The target is the alpha subunit of prefoldin from Mucoromycota; the sequence shown may be one domain of it.

Target: MAQQVNITDLDLPSLQQVKSQLEEELNHLTQSYSKLKAVQGRFTDCAESVNSLKQEKSEGKLSNVSKVIVDIGTGYFVEKSVNDATSFYKDKVEFVKNNLVTLEKTITDKQSTLRAIVNVMQDKLQEQQQKK

Starting design, a 79-residue minibinder and the first template: GSSSSSKVTVHAVFHTRARAERIIERLKEESPEKMENLRVIFNDDDKSVDIEVDSEAKAYFILVNFEEDGEPEVFVIKN

This is the structural model for those sequences.
Amino acid sequence: MAQQVNITDLDLPSLQQVKSQLEEELNHLTQSYSKLKAVQGRFTDCAESVNSLKQEKSEGKLSNVSKVIVDIGTGYFVEKSVNDATSFYKDKVEFVKNNLVTLEKTITDKQSTLRAIVNVMQDKLQEQQQKK
Amino acid sequence: GSSSSSKVTVHAVFHTRARAERIIERLKEESPEKMENLRVIFNDDDKSVDIEVDSEAKAYFILVNFEEDGEPEVFVIKN
Repeated sequence: MAQQVNITDLDLPSLQQVKSQLEEELNHLTQSYSKLKAVQGRFTDCAESVNSLKQEKSEGKLSNVSKVIVDIGTGYFVEKSVNDATSFYKDKVEFVKNNLVTLEKTITDKQSTLRAIVNVMQDKLQEQQQKK
Repeated sequence: GSSSSSKVTVHAVFHTRARAERIIERLKEESPEKMENLRVIFNDDDKSVDIEVDSEAKAYFILVNFEEDGEPEVFVIKN
């Protein structure tokens, strides 16, 4: 359980400011997550395409396909063997996957904090309305 | 418990310094308000960059933009 000592000491206007700031941050992080998922999808599609060429070559269905052109980002294209291209794309997918795991944890932790803030705000509103 | 007031340092290793410079400059041109008040330090090894940002959200914004460009080889967020 995260330590929540300081949020119970804040008044309602201060809690609203912290809530709004956290919501804005979560909005940006969620957008980053969606974009990074798209990046992972593109590299996954590339990896599957090169793997299909590799499989067809090993089965003898394609001849004379030994190299492919790989987009390594920012418009840079390099010639790689089919095996090297497969490794390149698989490594990129794994790298992006690890970054997604870390980002998801950051989002989850901030969502838990936001829920705690909302709960404290609800308790303070209820106390305010009950004290008459 | 204030959120995001602490500095976060991004450490990224690129394929080359020229790619790092090009990608960072393009990002500054395309998103100047998000790149405001960040400090970019190109390290002596000519391949790595340290970027001081004011929030984790900015660090991940930077990561996504690097990843869309096929970079970096290494990405570490330091607190």

Every structure and every outcome described here was computed, not measured.

The first design carried the mutation S4N, in the loop at the binder's N-terminus. Binding was predicted to be unchanged relative to the template, which therefore kept S4. In the template, S4 hydrogen-bonded to the target's Q21; N4 made no lasting contact with the target, and the packing of the binder's E68 on the target's V39 was lost as well. Asparagine is polar like serine but larger, and the hydrogen bond at this site was probably worth little.

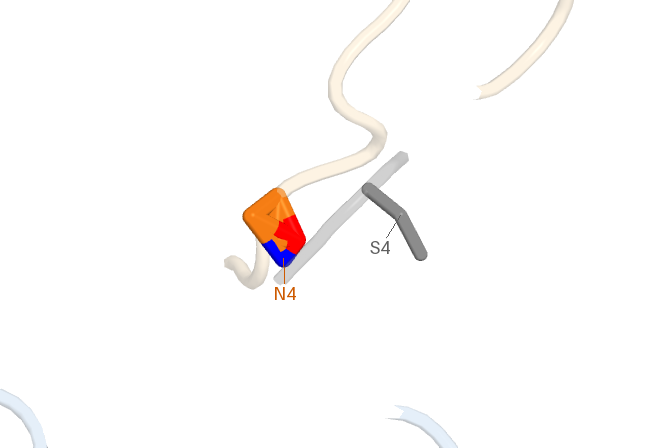
S4N, with the old side chain in gray and the new one in orange; target residues would be blue, but none lies close enough to be drawn. Only one of the repeated predictions is pictured each time, with dashes for its possible hydrogen bonds; the discussion ignores those that don't recur across predictions.

The next design tested A57I, in the binder's second helix. In a word, the model's verdict was neutral, and the template kept A57. The alanine had packed on the target's L29. The larger isoleucine reached E25 and H28 as well, and the neighboring Y60 gained a hydrogen bond to T106. Against this, the binder's E56 lost its salt bridge with the target's K110. The added nonpolar contact was perhaps offset by the lost charge pairing.

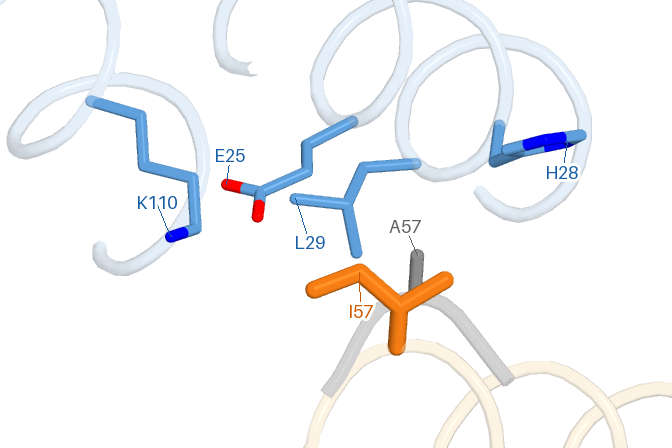
A57I beside the target's E25, H28, L29 and K110.

I23T came next, in the first helix. Per the model, binding moved neither up nor down relative to the template, and I23 stayed. I23 had packed on the target's T74, whereas the smaller, more polar T23 only grazed it. E68 also lost its packing on V39. The isoleucine had a single partner here, so there was probably little nonpolar contact to lose.

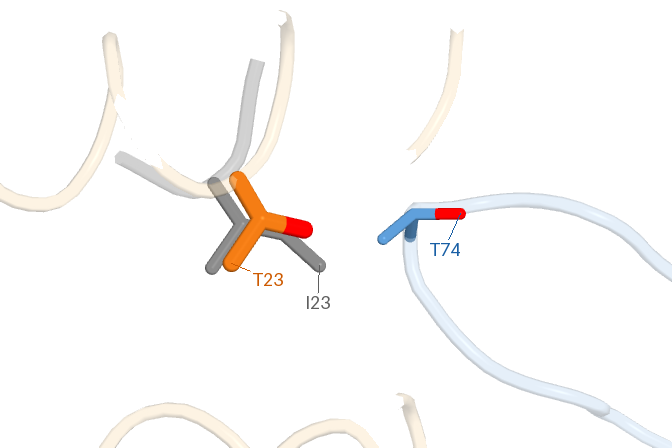
I23T beside the target's T74.

Two mutations were then made together: Y60L in the second helix and F75M in the fourth strand. The complex with the target was predicted to be far less stable, and both were dropped. In the template, Y60 packed on the target's L29, L103 and T106, while F75 only brushed F95. The model could not place the altered binder with confidence, so no new contacts can be read. Leucine lacks tyrosine's broad aromatic ring, which may have mattered at so well-packed a site, but the pair was not separated.

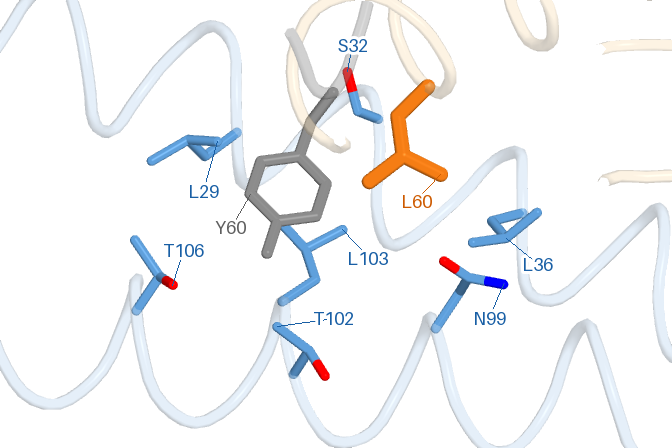
Y60L at the site lined by the target's L29, S32, L36, N99, T102, L103 and T106.

The design after that carried R22N, in the first helix. It was predicted to bind the target just as strongly as the template did, and R22 was retained. The arginine had made only slight contact with the target's T74 and Y76; the shorter asparagine made no steady contact at all. With so little touching beforehand, the loss of the long, charged side chain presumably cost little.

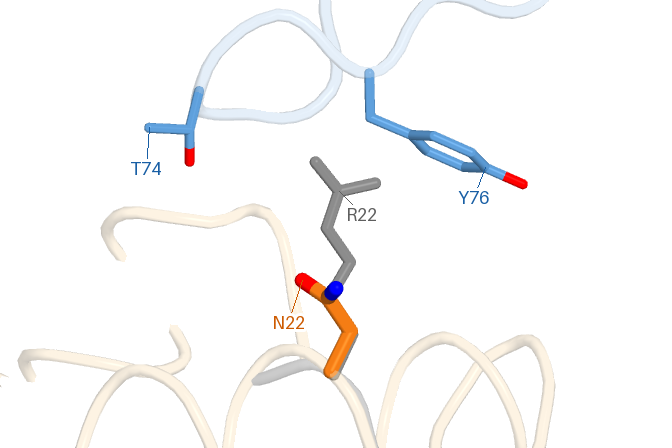
R22N near the target's T74 and Y76.

R22S was then combined with V64P, the latter in the middle of the second helix. Predicted binding was sharply reduced, and neither mutation was kept. V64 had packed on the target's S32, K35 and L36, while R22 lay at the margin of T74 and Y76. No trustworthy placement was obtained for the new complex. Since R22N had been neutral, V64P is the likelier cause: proline tends to disrupt the middle of a helix.

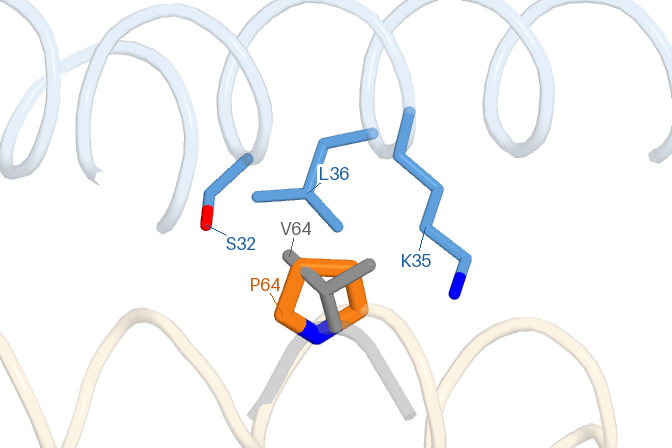
V64P facing the target's S32, K35 and L36.

The following design joined three mutations: L63P and E67Y in the second helix, and E71L in the loop after it. Predicted binding was much weakened relative to the template, which remained as it was. L63 had packed on the target's N99; E67 had packed on L36 and F95 and hydrogen-bonded to N99; E71 had merely skimmed K92. The model gave no dependable position for the variant. Proline within a helix is again a plausible cause, although the bulky tyrosine and the loss of two acidic side chains cannot be excluded.

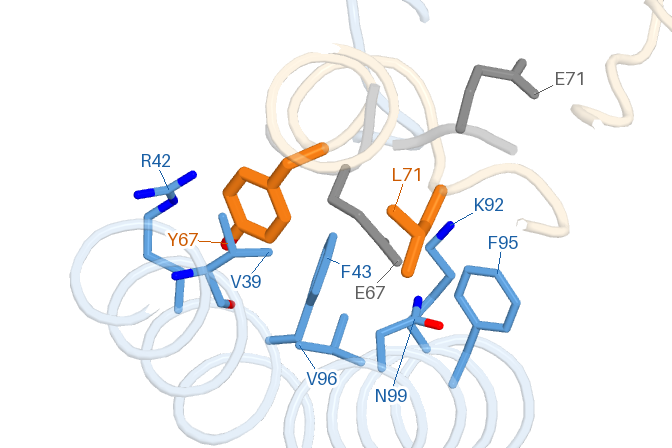
E67Y and E71L near the target's V39, R42, F43, K92, F95, V96 and N99.

F75I was tested by itself, in the fourth strand. In a word, the model's verdict was better, and I75 entered the template. F75 had made light contact with the target's F95; I75 made equally light contact with N99. Elsewhere, the binder's E71 now packed on the target's I72, while P72 lost its packing on F95. These modest exchanges do not fully explain the gain. Isoleucine, branched close to the backbone, is well suited to strands, which may have helped.

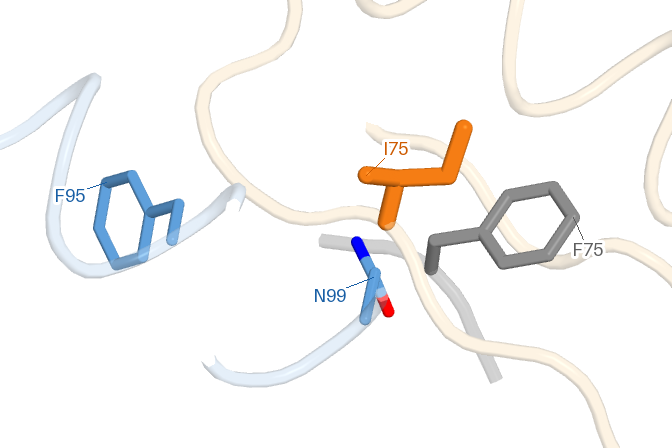
F75I near the target's F95 and N99.

On this new template, E56L and L63I were introduced together in the second helix. Per the model, binding moved steeply downward, and E56 and L63 were kept. E56 had packed on the target's T106 and K110 and formed a salt bridge with K110; L56 only grazed L29 and T106. L63 had packed on L36 and N99, but I63 barely met N99. E71 also lost its packing on I72. An uncharged leucine cannot pair with K110, which may have contributed, though the two mutations were not tested apart.

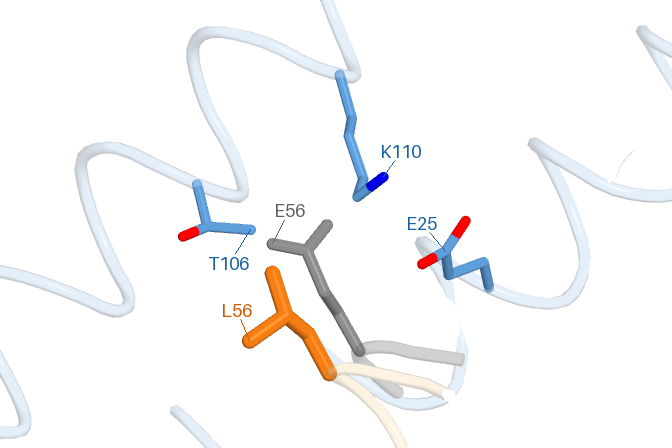
E56L beside the target's E25, T106 and K110.

V64H and E68L followed, one turn apart in the second helix. The complex with the target was predicted to be far less stable, so both original residues stayed. V64 had packed on the target's S32, K35 and L36, and E68 on V39. The variant's pose was too uncertain to show what replaced those contacts. Histidine is larger and more polar than valine and may have fitted poorly there, but E68L could share the blame.

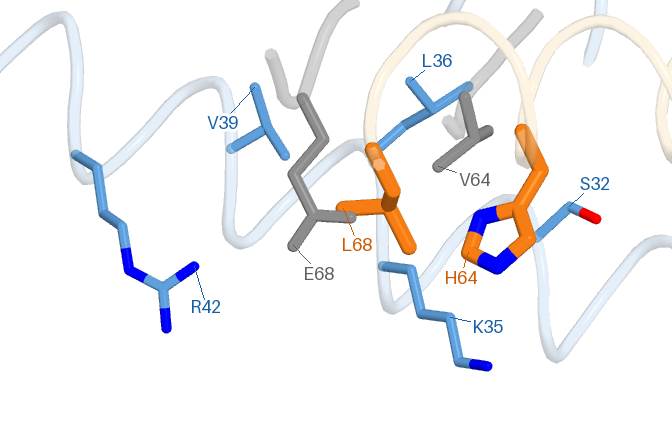
V64H and E68L facing the target's S32, K35, L36, V39 and R42.

The next design combined S2I in the N-terminal loop, E67V in the second helix and D69Y in the loop beyond it. It was predicted to bind the target just as strongly as the template, which was left unaltered. S2 had made no steady contact, whereas I2 formed a backbone-to-backbone hydrogen bond with the target's V5 and packed on I7, T113 and I117. V67 kept the packing on L36 but lost E67's hydrogen bond to N99. Y69, like D69, only touched G73 and T74. New nonpolar contact at the tail may have masked a cost at position 67.

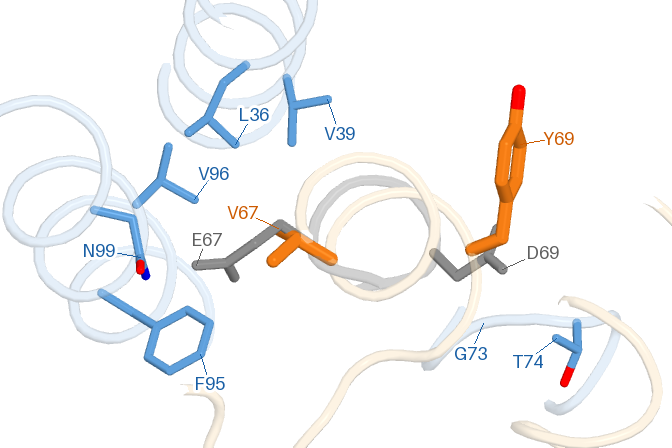
E67V and D69Y near the target's L36, V39, G73, T74, F95, V96 and N99.

L63D, E68D and D69N were then tried as a set, the first two in the second helix and the third in the adjoining loop. Predicted binding fell drastically, and none was carried forward. L63 had packed on the target's L36 and N99, E68 on V39, and D69 had lightly touched G73 and T74. The new arrangement could not be modelled with confidence. Placing a charged aspartate where leucine had met L36 is a likely contributor, though the set was never divided.

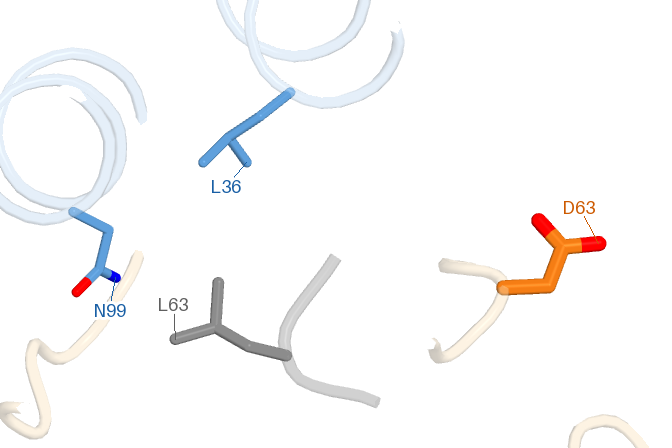
L63D facing the target's L36 and N99.

R19E reversed a charge in the first helix. Predicted binding was unchanged relative to the template, so R19 remained. The arginine had hydrogen-bonded to the target's T74 and packed on Y76; the glutamate packed on T74 alone. At a distance, E67 lost its hydrogen bond to N99. Neither T74 nor Y76 is normally charged, which may be why the reversal was tolerated.

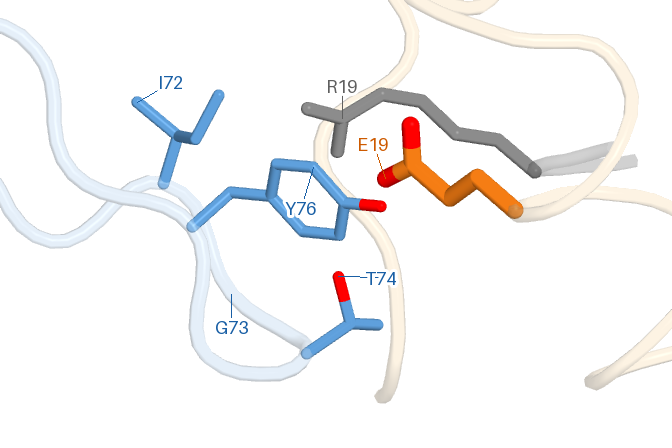
R19E near the target's I72, G73, T74 and Y76.

Two loop mutations came next, D69S and P72A. In a word, the model's verdict was better, and S69 and A72 both joined the template. D69 had touched the target's G73 and T74 lightly; S69 did the same with I72 and T74. P72 had made a backbone hydrogen bond to K92, while A72 only skimmed that lysine. Nearby, the binder's E73 now packed on F95, and V74 made a backbone hydrogen bond to N99. Alanine restrains the backbone less than proline does, which may have let the adjoining strand settle, but the two mutations cannot be credited separately.

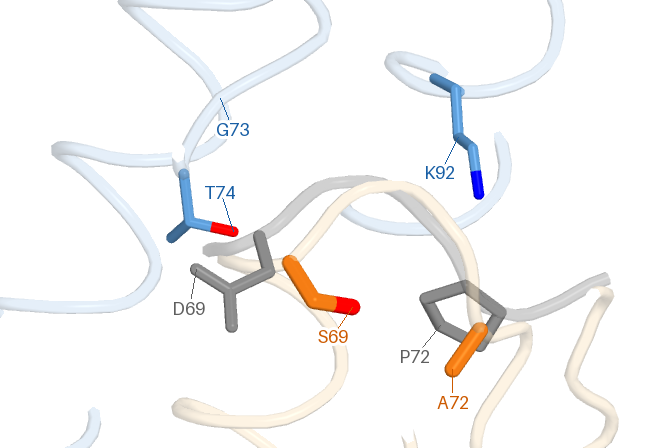
D69S and P72A near the target's G73, T74 and K92.

E71M was made in the same loop. Per the model, binding moved neither up nor down relative to the template, and E71 was kept. E71 had only brushed the target's I72; M71 made a backbone hydrogen bond to K92. The binder's E67 gained both a backbone hydrogen bond and a salt bridge with K92, while G70 lost its own backbone hydrogen bond to that residue. The contacts do not clearly explain why these apparent gains brought no predicted benefit.

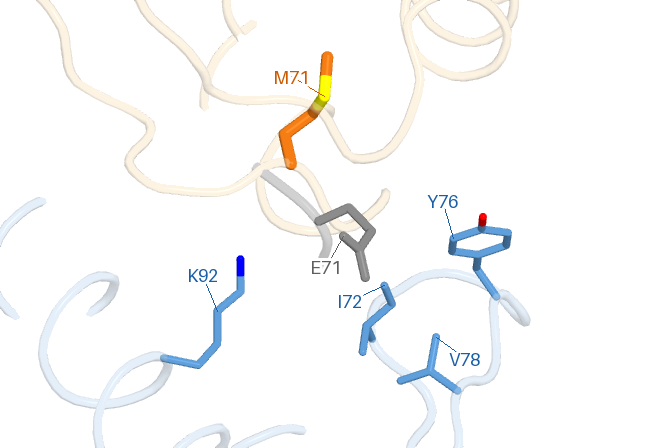
E71M near the target's I72, Y76, V78 and K92.

The next design carried H15G and K34R, both in loops, with S69D, which restored the starting residue at position 69. The complex with the target was predicted to be more stable, and all three mutations entered the template. Neither H15 nor G15 made steady contact. K34 had grazed the target's H28 and Q31, whereas R34 packed on H28. D69 made a backbone hydrogen bond to K92, E67 gained a backbone hydrogen bond and a salt bridge with the same lysine, and R22 hydrogen-bonded to Y76. In exchange, R19 lost its hydrogen bond to T74, E68 its packing on V39, and G70 its backbone hydrogen bond to K92. An acidic residue near K92 is electrostatically reasonable, but the three contributions remain unresolved.

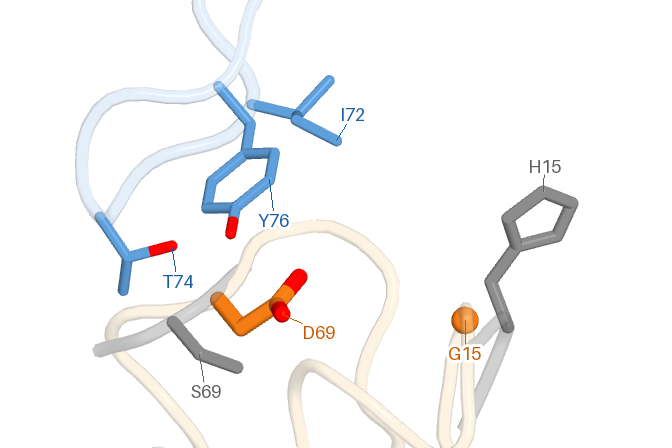
S69D and H15G, with the target's I72, T74 and Y76.

R34E, V64P and E68L were then combined, the first in a loop and the others in the second helix. The design was predicted to bind the target far less strongly, and the template was left intact. R34 had packed on the target's H28 and V64 on S32, K35 and L36, while E68 had lightly touched a group that included V39, R42 and F43. Once more, no reliable pose emerged. Proline at position 64 had already accompanied a collapse in predicted binding, and its poor fit within a helix is the simplest inference, though not an isolated one.

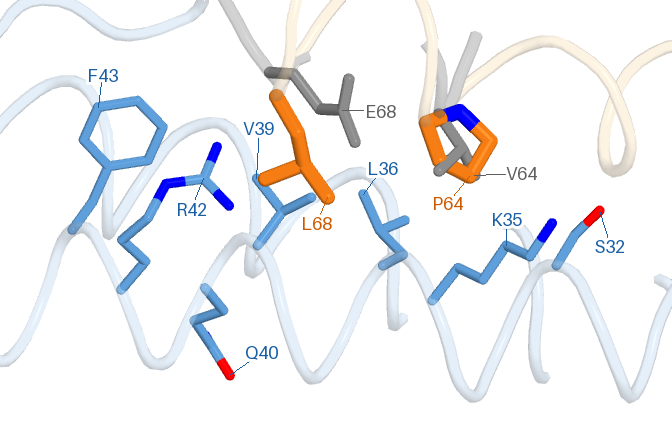
E68L and V64P near the target's S32, K35, L36, V39, Q40, R42 and F43.

E56K reversed the charge at position 56 in the second helix. Predicted binding was reduced relative to the template, and E56 stayed. E56 had packed on the target's T106 and K110 and formed a salt bridge with K110, despite the like charge of E25 nearby. K56 packed only on T106. E68 regained its packing on V39, but E71 lost its contact with F88 and I75 its contact with F95. Lysine would be expected to repel K110, and here the mutation stood alone.

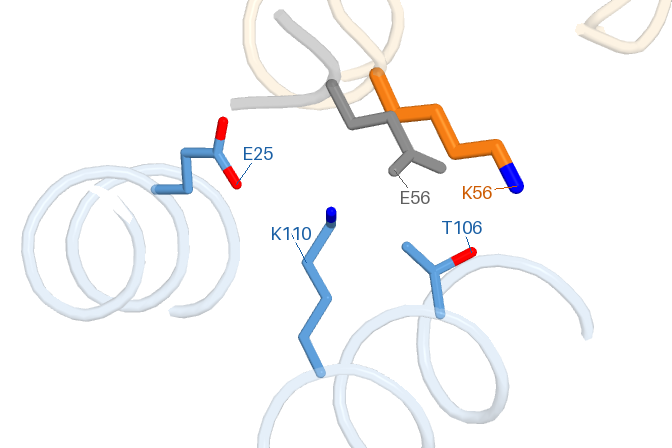
E56K between the target's E25, T106 and K110.

The best design overall was therefore the template that emerged from H15G, K34R and S69D. It differs from the starting design by H15G, K34R, P72A and F75I, and its predicted binding was far better.

Best design: GSSSSSKVTVHAVFGTRARAERIIERLKEESPERMENLRVIFNDDDKSVDIEVDSEAKAYFILVNFEEDGEAEVIVIKN

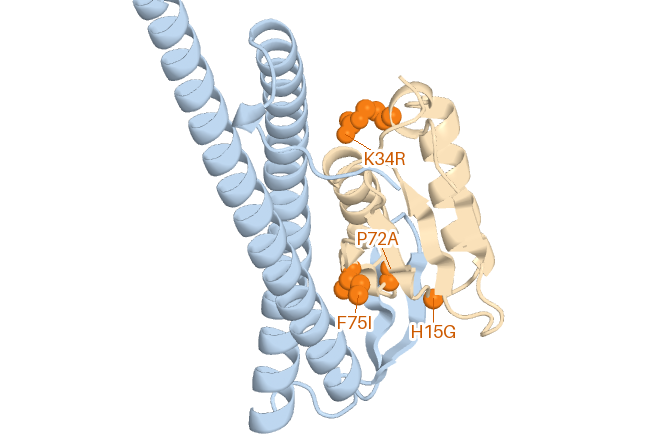
The whole complex, with the target in pale blue, the binder in pale orange and the side chains that differ from the start as orange spheres.

For this target, the predictions favor a binder whose second helix carries the center of the interface. Position 60 appears to want an aromatic side chain against L29 and L103, and position 63 a leucine against L36 and N99. Position 64 appears to want a compact nonpolar residue such as valine against S32, K35 and L36. Replacements at these three positions always accompanied large predicted losses, but always in combination, so the individual costs remain uncertain. Proline within this helix is best avoided, as are polar or charged replacements at positions 63 and 64.

Position 56 favors an acidic residue facing K110; lysine alone weakened predicted binding, and leucine appeared in a much weaker pair. Glutamate at 67 can engage K92 and N99, although valine was tolerated in one combination. E68 is prudently kept, since its replacements appeared only in failing combinations.

Beyond the helix, the predictions favor a loop and strand that meet K92, F95 and N99 largely through backbone hydrogen bonds and nonpolar packing. Isoleucine at 75 has the clearest support, having improved the prediction alone. Alanine at 72 and arginine at 34 came with improvements but were never isolated. Position 69 accepted either serine or aspartate in improved designs.

Positions 4, 19, 22, 23, 57 and 71 each tolerated a single mutation with little predicted change, even where a contact was lost. The predictions thus favor protecting the helix's nonpolar core and its charge pairing with K110 before refining the periphery.